Engineer: The target is a DUF1439 domain-containing protein from Pasteurellaceae: MKLLHKLSLLLLIIFPMTTQASPLSISEQEINQYLATRLAEKVPLQDSLGVPGLFQLDYKLSDLYTKVGQTDEKVVDISGIIDSLLQIKGKEYQVKLNINMDTLPFYDMEKGALFLKNVRLKNWNATPEKYQNELQVFLPIIANSLTNILNSHPVYTLDERKTKESLVKKFGKHIIVEKGHIHLETNIF

The starting design is a 66-residue minibinder: SFERFYQYVQRFLEAAERNGNPEDADLARRLLRIMEKEMRGEELSDEELIGFFPLGARILEIVKQQ

Backbone model:
């Protein structure tokens, strides 16, 4: 019966592969939660700004979305939508920015910490499209703000009080970016 | 005030031209054209009303980062 031989081979393949597993793996869901938290600390994700009788701006960041390792570039893709309502001079404007950026995962061996570096604007659009030239002016502000947040706060810092993480910090060499997660690779594991 | 911000943007344009920064100078010229129309009492277009805040914010951010 060939089924038992195929199952035995799969078990041997699976078990040896687990001895090489990274001791630290960060999912794209954990990175997305990290980003939502850090953005909220710096800027309200939804707010109303204005001067009575002159203007009012209501904005909301929605659809914050993160994907890891979707291409051979081994990047983290970050997407978001900024919905805004501007009321000025008796007129009302509904505008939306859809923004797609990426960053490069970077492991700092000295700090035992994973960072996201090198923010790049990949794609964007404005709705309505006729305001694209006016809204394009915001994009460097958004990219620079994200860059400053990411440089200031690692995604994860190894906890040397935990035996496994102390070994990872001591012997960790480089990161592996796979679809949906990031691993830290070490010679010992 | 509007007038003080207008003078601020004029000085920003002068610095951008002196430093040979055409992108910064373009931002300032675009904003000044909008502000000058408002000062003349001319009606602003939808694009001009929407563009005022992004242009102002961008210039203030550039100054802050220097």
């Amino acid at each position: 019966m060939k089924l038992l031989h195929k199952l035995s081979l799969l078990l041997l393949i699976i078990f040896p592969m687990t001895t090489q597993a990274s001791p630290l793996s960060i999912s794209e869901q954990e990175i997305n939660q990290y980003l939502a938290t850090r953005l909220a600390e710096k800027v309200p994700l939804q707010d109303s700004l204005g001067v009575p009788g002159l203007f009012q701006l209501d904005y909301k960041l929605s659809d914050l979305y993160t994907k890891v390792g979707q291409t051979d570039e081994k990047v983290v893709d970050i997407s978001g939508i900024i919905d805004s309502l501007l009321q000025i001079k008796g007129k009302e404007y509904q505008v939306k920015l859809n923004i797609n950026m990426d960053t490069l995962p970077f492991y700092d061996m000295e700090k035992g910490a994973l960072f996201l570096k090198n923010v790049r604007l990949k794609n964007w659009n404005a709705t309505p499209e006729k305001y694209q030239n006016e809204l394009q002016v915001f994009l460097p502000i958004i990219a620079n703000s994200l860059t400053n947040i990411l440089n200031s706060h690692p995604v994860y810092t190894l906890d040397e009080r935990k035996t496994k993480e102390s070994l990872v910090k001591k012997f960790g060499k480089h990161i592996i970016v796979e679809k949906g997660h990031i691993h830290l690779e070490t010679n010992i594991f | 005030s509007f007038e003080r911000f207008y003078q601020y943007v004029q000085r920003f344009l002068e610095a951008a031209e002196r430093n040979g920064n055409p992108e910064d100078a373009d931002l300032a010229r675009r904003l000044l054209r909008i502000m000058e129309k408002e000062m003349r009492g001319e009606e602003l277009s939808d694009e001009e009303l929407i563009g005022f805040f992004p242009l102002g914010a961008r210039i203030l951010e550039i100054v802050k980062q220097q």

Where do they meet?

Analyst: The site combines the target's strand residues Phe55, Leu86, Ile88 and Tyr93, its loop residues Lys89 and Tyr131, and a helical stretch from Glu134 to Ile141. The binder covers it mainly with helix 3, from Asp46 to Glu61, while helix 2 adds Leu27 and Glu38. All structures and binding outcomes here are computed, not measured. Each mutant is compared with the template, meaning the best design so far.

Engineer: What does E38D do in helix 2?

Analyst: Predicted affinity is about the same. Glu38 forms a salt bridge with the target's Lys89, and aspartate, one methylene shorter, still makes it. The starting design remains the template.

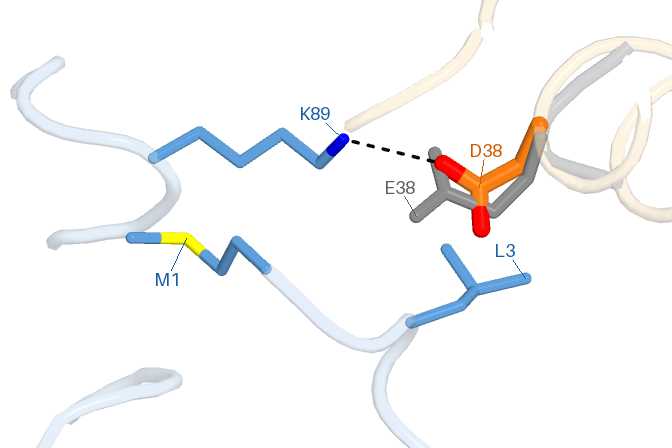
E38D near the target's Lys89, with the old binder laid onto the new pose, the old side chain gray, the new one orange and target residues blue. Dashes in these pictures mark polar contacts in a single prediction; the description keeps to bonds found in a majority of the models.

Engineer: And I50M, in helix 3?

Analyst: It lowers predicted affinity. Ile50 rests against the target's Tyr93 and Tyr131. Methionine keeps both and also reaches Leu86 and Val95, so touching more is not enough. A flexible chain may fit here less snugly than branched isoleucine.

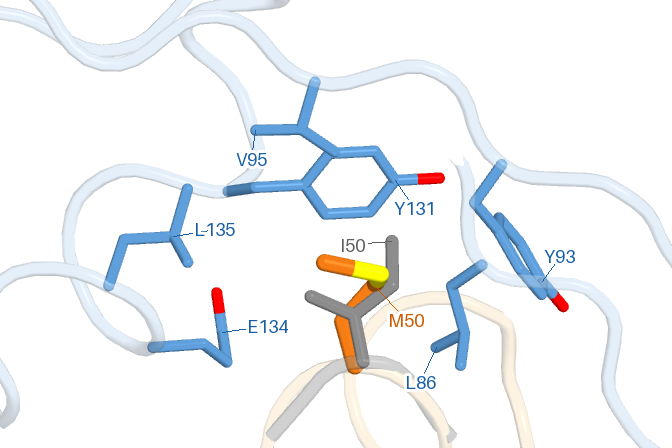
I50M among the target's Leu86, Tyr93, Val95 and Tyr131.

Engineer: What about R58K, further along that helix?

Analyst: Predicted affinity is far lower. Arg58 lies across the target's Val137, Pro140 and Ile141. Lysine misses Pro140, and the binder's Leu27 and Leu55 both lose Val137. Positive charge alone evidently cannot replace arginine's reach and broad, flat tip.

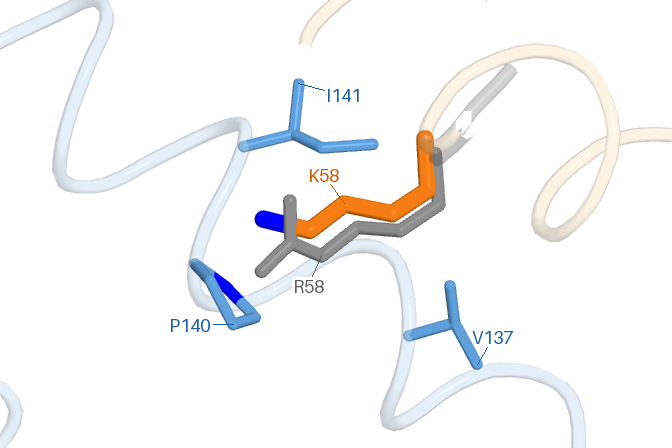
R58K beside the target's Val137, Pro140 and Ile141.

Engineer: How does R58Q compare with the template?

Analyst: Its predicted affinity is lower. Neutral, shorter glutamine holds on to the target's Val137 and Ile141 but also misses Pro140, and the binder's Leu27 leaves Val137. The drop is milder than with lysine, which again suggests that charge is not the main issue.

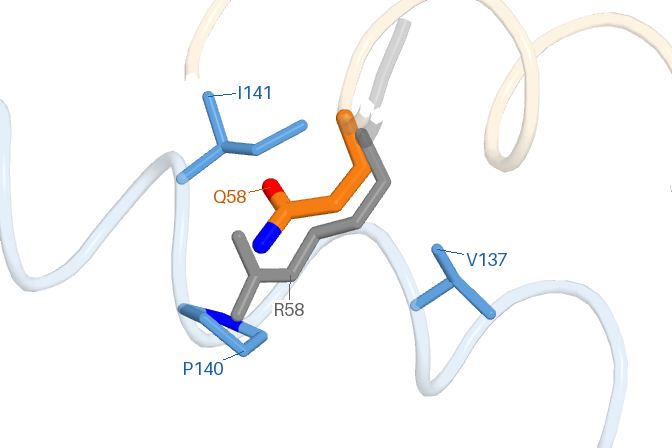
R58Q with the target's Val137, Pro140 and Ile141.

Engineer: What happens with D46E, near the start of helix 3?

Analyst: The mutant comes out lower in predicted affinity. Asp46 sits against the target's Tyr93 and Tyr131 and hydrogen-bonds to Tyr93. The longer glutamate still touches both rings, but trades that bond for one to Tyr131 and a salt bridge with Lys130. The new partners apparently do not make up for the original geometry.

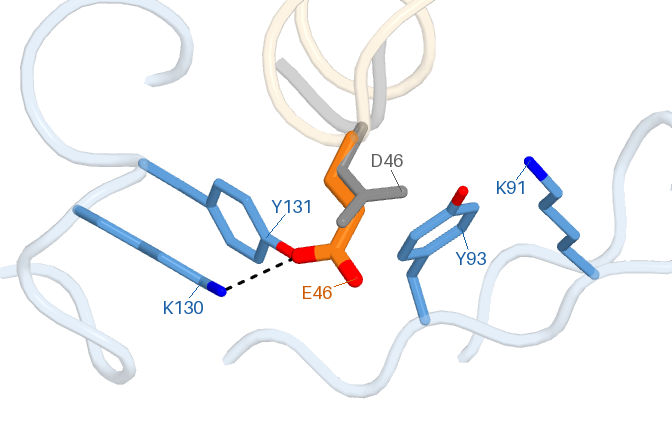
D46E among the target's Lys91, Tyr93, Lys130 and Tyr131.

Engineer: And P54E, in the middle of the helix?

Analyst: Predicted affinity is much lower, and the complex can no longer be modelled with confidence. Pro54 nestles against the target's Val137 and Phe138. Glutamate would bring a charge to that nonpolar patch, where shedding its water is probably costly.

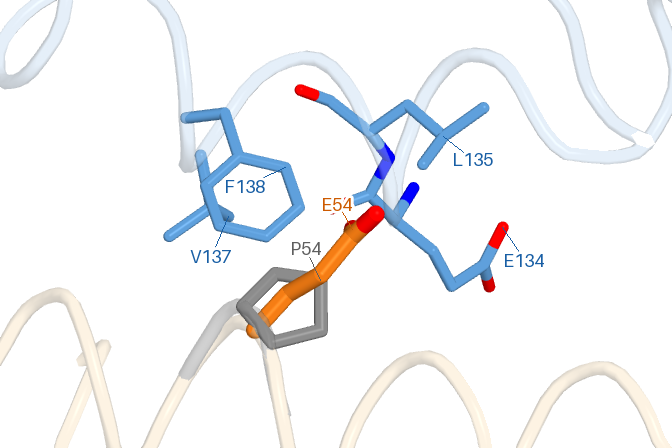
P54E laid onto the earlier design's pose, near the target's Glu134, Val137 and Phe138.

Engineer: What does G56S do, two residues along?

Analyst: Predicted affinity is higher, and this mutant becomes the template. Neither glycine nor serine touches the target consistently here, so the contacts do not explain the gain. Serine restricts the backbone more than glycine and might steady helix 3.

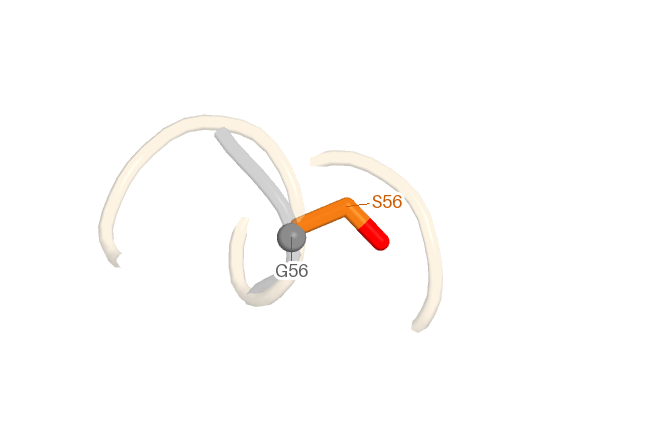
G56S, with no target residue close enough to be drawn.

Engineer: With Ser56 in place, how does D46N fare?

Analyst: Predicted affinity is lower. Asparagine is about the size of aspartate and preserves both the hydrogen bond to the target's Tyr93 and the contact with Tyr93 and Tyr131. With the partners unchanged, the missing negative charge is a plausible cause, since the target's Lys91 and Lys130 are nearby.

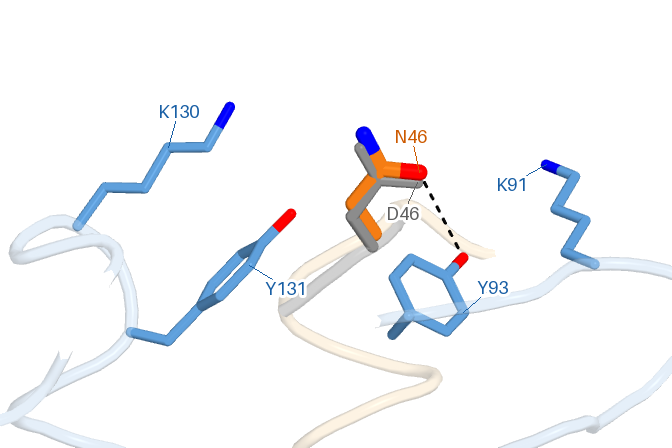
D46N near the target's Lys91, Tyr93, Lys130 and Tyr131.

Engineer: What about E38K?

Analyst: It gives far lower predicted affinity, with no reliable placement of the binder. The edit replaces the acidic partner of the target's Lys89 with another positive charge, which likely turns attraction into repulsion.

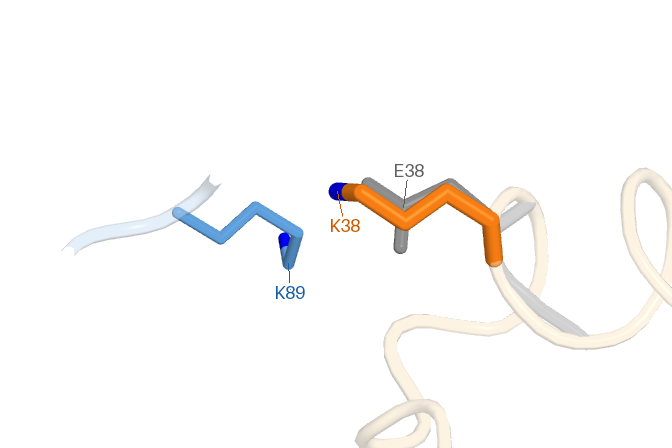
E38K laid onto the earlier design's pose, beside the target's Lys89.

Engineer: And D46Q?

Analyst: Predicted affinity ends up much lower. Glutamine stays against the target's two tyrosines, but hydrogen-bonds to Lys130 and Tyr131 instead of Tyr93. Elsewhere, the binder's Glu43 loses a salt bridge that the template makes with the target's Lys91. The binder's Phe2, Glu38 and Ile50 gain nonpolar contact with the target's Leu54, Lys89 and Leu135, respectively, without offsetting the loss. Glutamine combines glutamate's extra length with asparagine's lack of charge, and the two costs may add up.

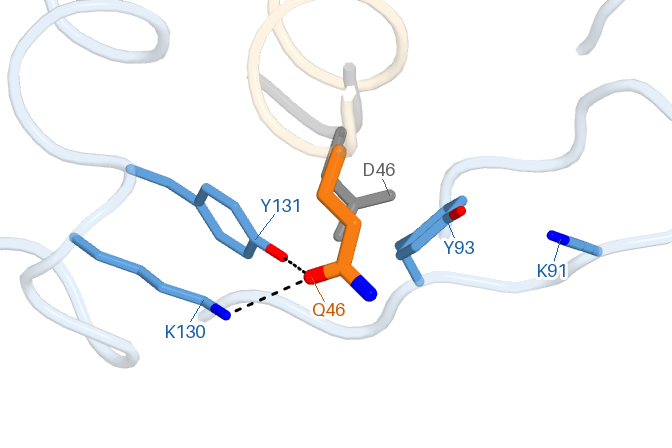
D46Q with the target's Lys91, Tyr93, Lys130 and Tyr131.

Engineer: What comes of R30T, in helix 2?

Analyst: Lower predicted affinity. Arg30 only grazes the target's Asn133 and Val137, and threonine has no lasting contact. The binder's Asp46 gains a salt bridge with the target's Lys91, and Ile50 meets the target's Leu135, so the contacts explain the drop poorly. Threonine's branched side chain is less suited to a helix, which may contribute.

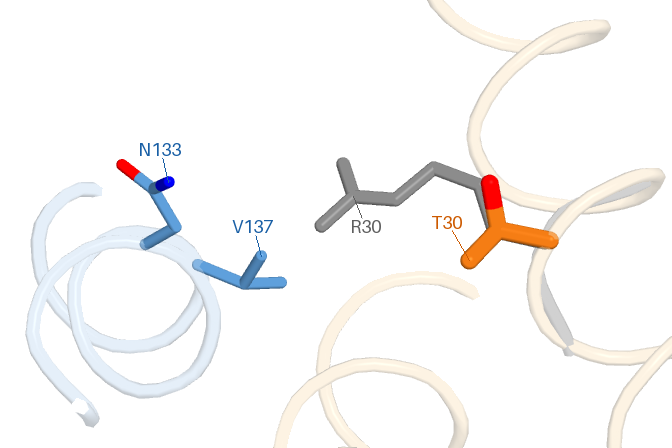
R30T near the target's Asn133 and Val137.

Engineer: How about F53N, back in helix 3?

Analyst: Predicted affinity falls far lower, and the binder's position becomes uncertain. Phe53 leans on the target's Phe55, Leu86 and Ile88, a hydrophobic strand surface. Asparagine's polar amide would probably struggle to find hydrogen-bond partners there.

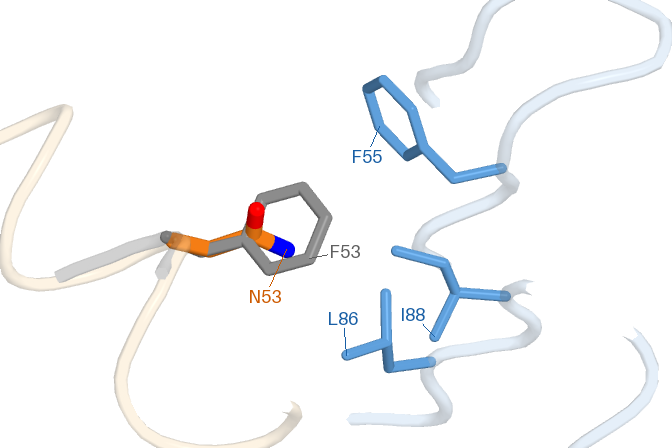
F53N laid onto the earlier design's pose, facing the target's Phe55, Leu86 and Ile88.

Engineer: What does R58L give?

Analyst: A much lower predicted affinity. Leucine touches the target's Val137 and Ile141 but not Pro140, and the binder's Glu61 loses Ile141. Although this patch is nonpolar, a hydrophobic side chain does not suffice. Lysine, glutamine and leucine all miss Pro140, suggesting that arginine's span matters.

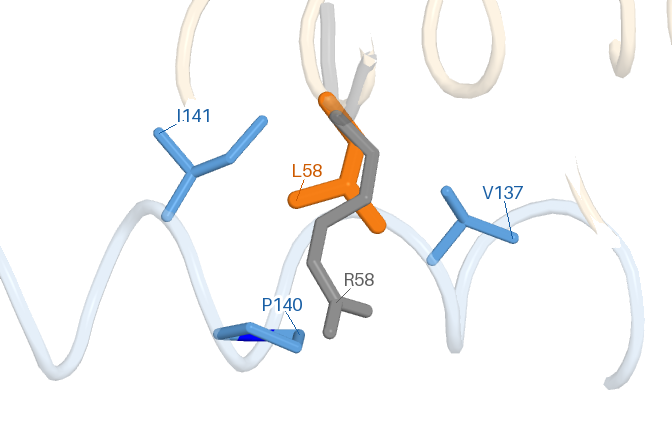
R58L against the target's Val137, Pro140 and Ile141.

Engineer: And E38D again, now on the Ser56 template?

Analyst: This time predicted affinity is lower. The salt bridge with the target's Lys89 survives, but the binder's Phe53 leaves the target's Leu86 and Ile88 for Leu57, while Ile50 picks up the target's Leu135. The shorter acid may shift how the binder sits in this background. An edit that is neutral on one template need not be on another.

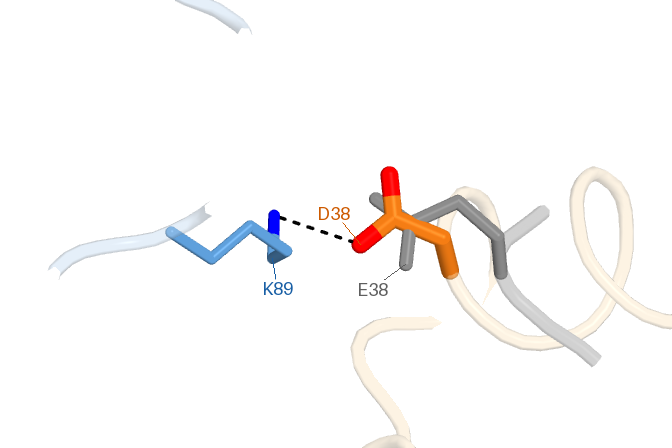
E38D beside the target's Lys89.

Engineer: What about I50L?

Analyst: The prediction is for lower affinity. Leucine retains the target's Tyr93 and Tyr131 and adds Glu134 and Leu135. As with methionine, wider contact does not help. Both lack isoleucine's branch next to the backbone, so that shape may be what suits the tyrosines.

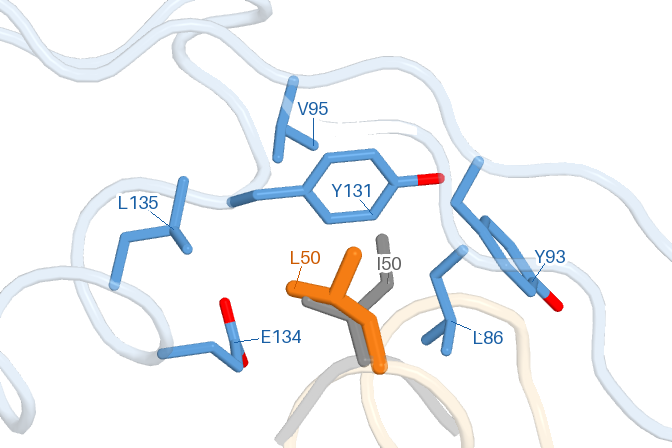
I50L among the target's Tyr93, Tyr131, Glu134 and Leu135.

Engineer: How does P54N do?

Analyst: Predicted affinity is far lower, and no dependable arrangement of the complex emerges. Asparagine is neutral, so charge alone cannot account for the trouble at this position. Both it and glutamate put a polar group where proline meets the target's Val137 and Phe138, and both remove a ring that may shape helix 3 locally.

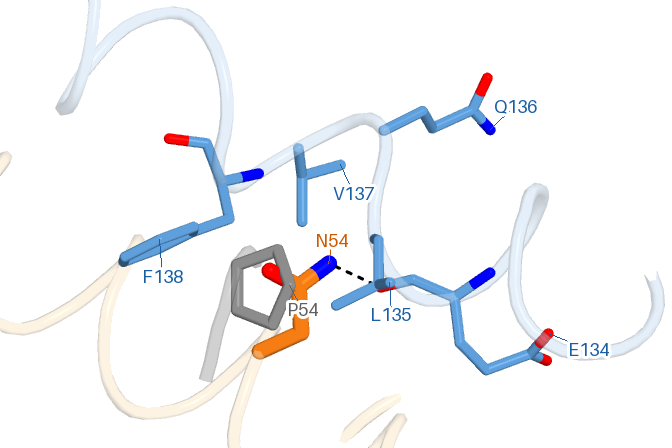
P54N laid onto the earlier design's pose, near the target's Leu135, Val137 and Phe138.

Engineer: And F53A?

Analyst: Predicted affinity is higher, making this the new template. Alanine keeps the target's Phe55 and Leu86 but gives up Ile88. Helix 1 now joins in, with the binder's Phe2 on the target's Leu54 and Phe5 on its Val51 and Leu54. The binder's Glu43 loses its bridge to the target's Lys91, and Glu61 loses Ile141. Removing the bulky ring may let the binder settle closer to the strands, and alanine, unlike asparagine, keeps the position nonpolar.

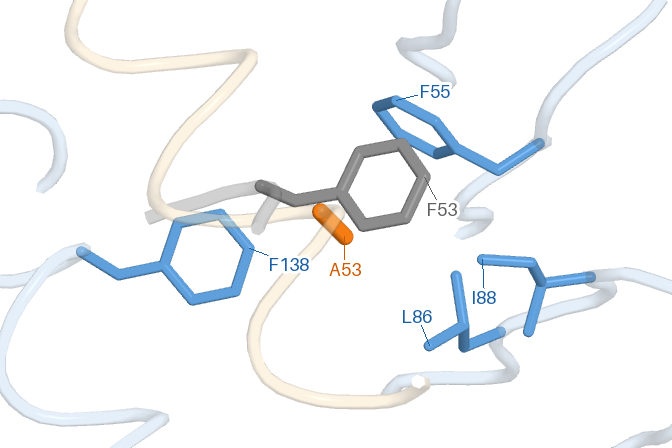
F53A facing the target's Phe55, Leu86, Ile88 and Phe138.

Engineer: Which design is best overall?

Analyst: The one carrying G56S and F53A, with a confidently modelled interface and far higher predicted affinity than the start: SFERFYQYVQRFLEAAERNGNPEDADLARRLLRIMEKEMRGEELSDEELIGFAPLSARILEIVKQQ

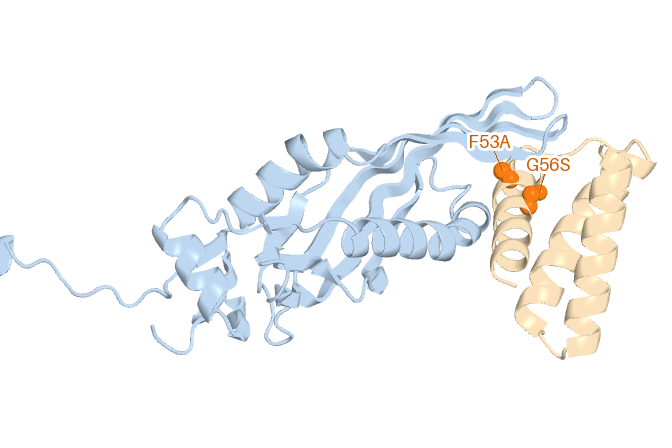
The whole final complex, with the target pale blue, the binder pale orange and the side chains that differ from the start as orange spheres.

Engineer: So what does this target want from a binder?

Analyst: The predictions favor a largely nonpolar face on helix 3, with acidic residues at its edge. Toward the target's strands, that means a small nonpolar Ala53 among larger neighbors. In the final model, the binder's Leu49 and Phe52 cover the target's Ile88, Ser56 touches its Phe55, and Phe2 and Phe5 reach its Leu54. Isoleucine is preferred at binder position 50, against the target's Tyr93 and Tyr131.

Toward the target's helix, they favor Pro54 on Val137 and Phe138, and Arg58 spanning Val137, Pro140 and Ile141. In the final model, that arginine also hydrogen-bonds to the backbone of Val137. At the edge, they favor the short, charged Asp46 bonded to the target's Tyr93, and Glu38 paired with its Lys89.

They disfavor the polar replacements tried at binder positions 53 and 54, a positive charge at 38, a longer or neutral side chain at 46, threonine at 30 and every substitute tried for Arg58. Extra contacts alone, as methionine and leucine show at 50, are no guide to higher predicted affinity.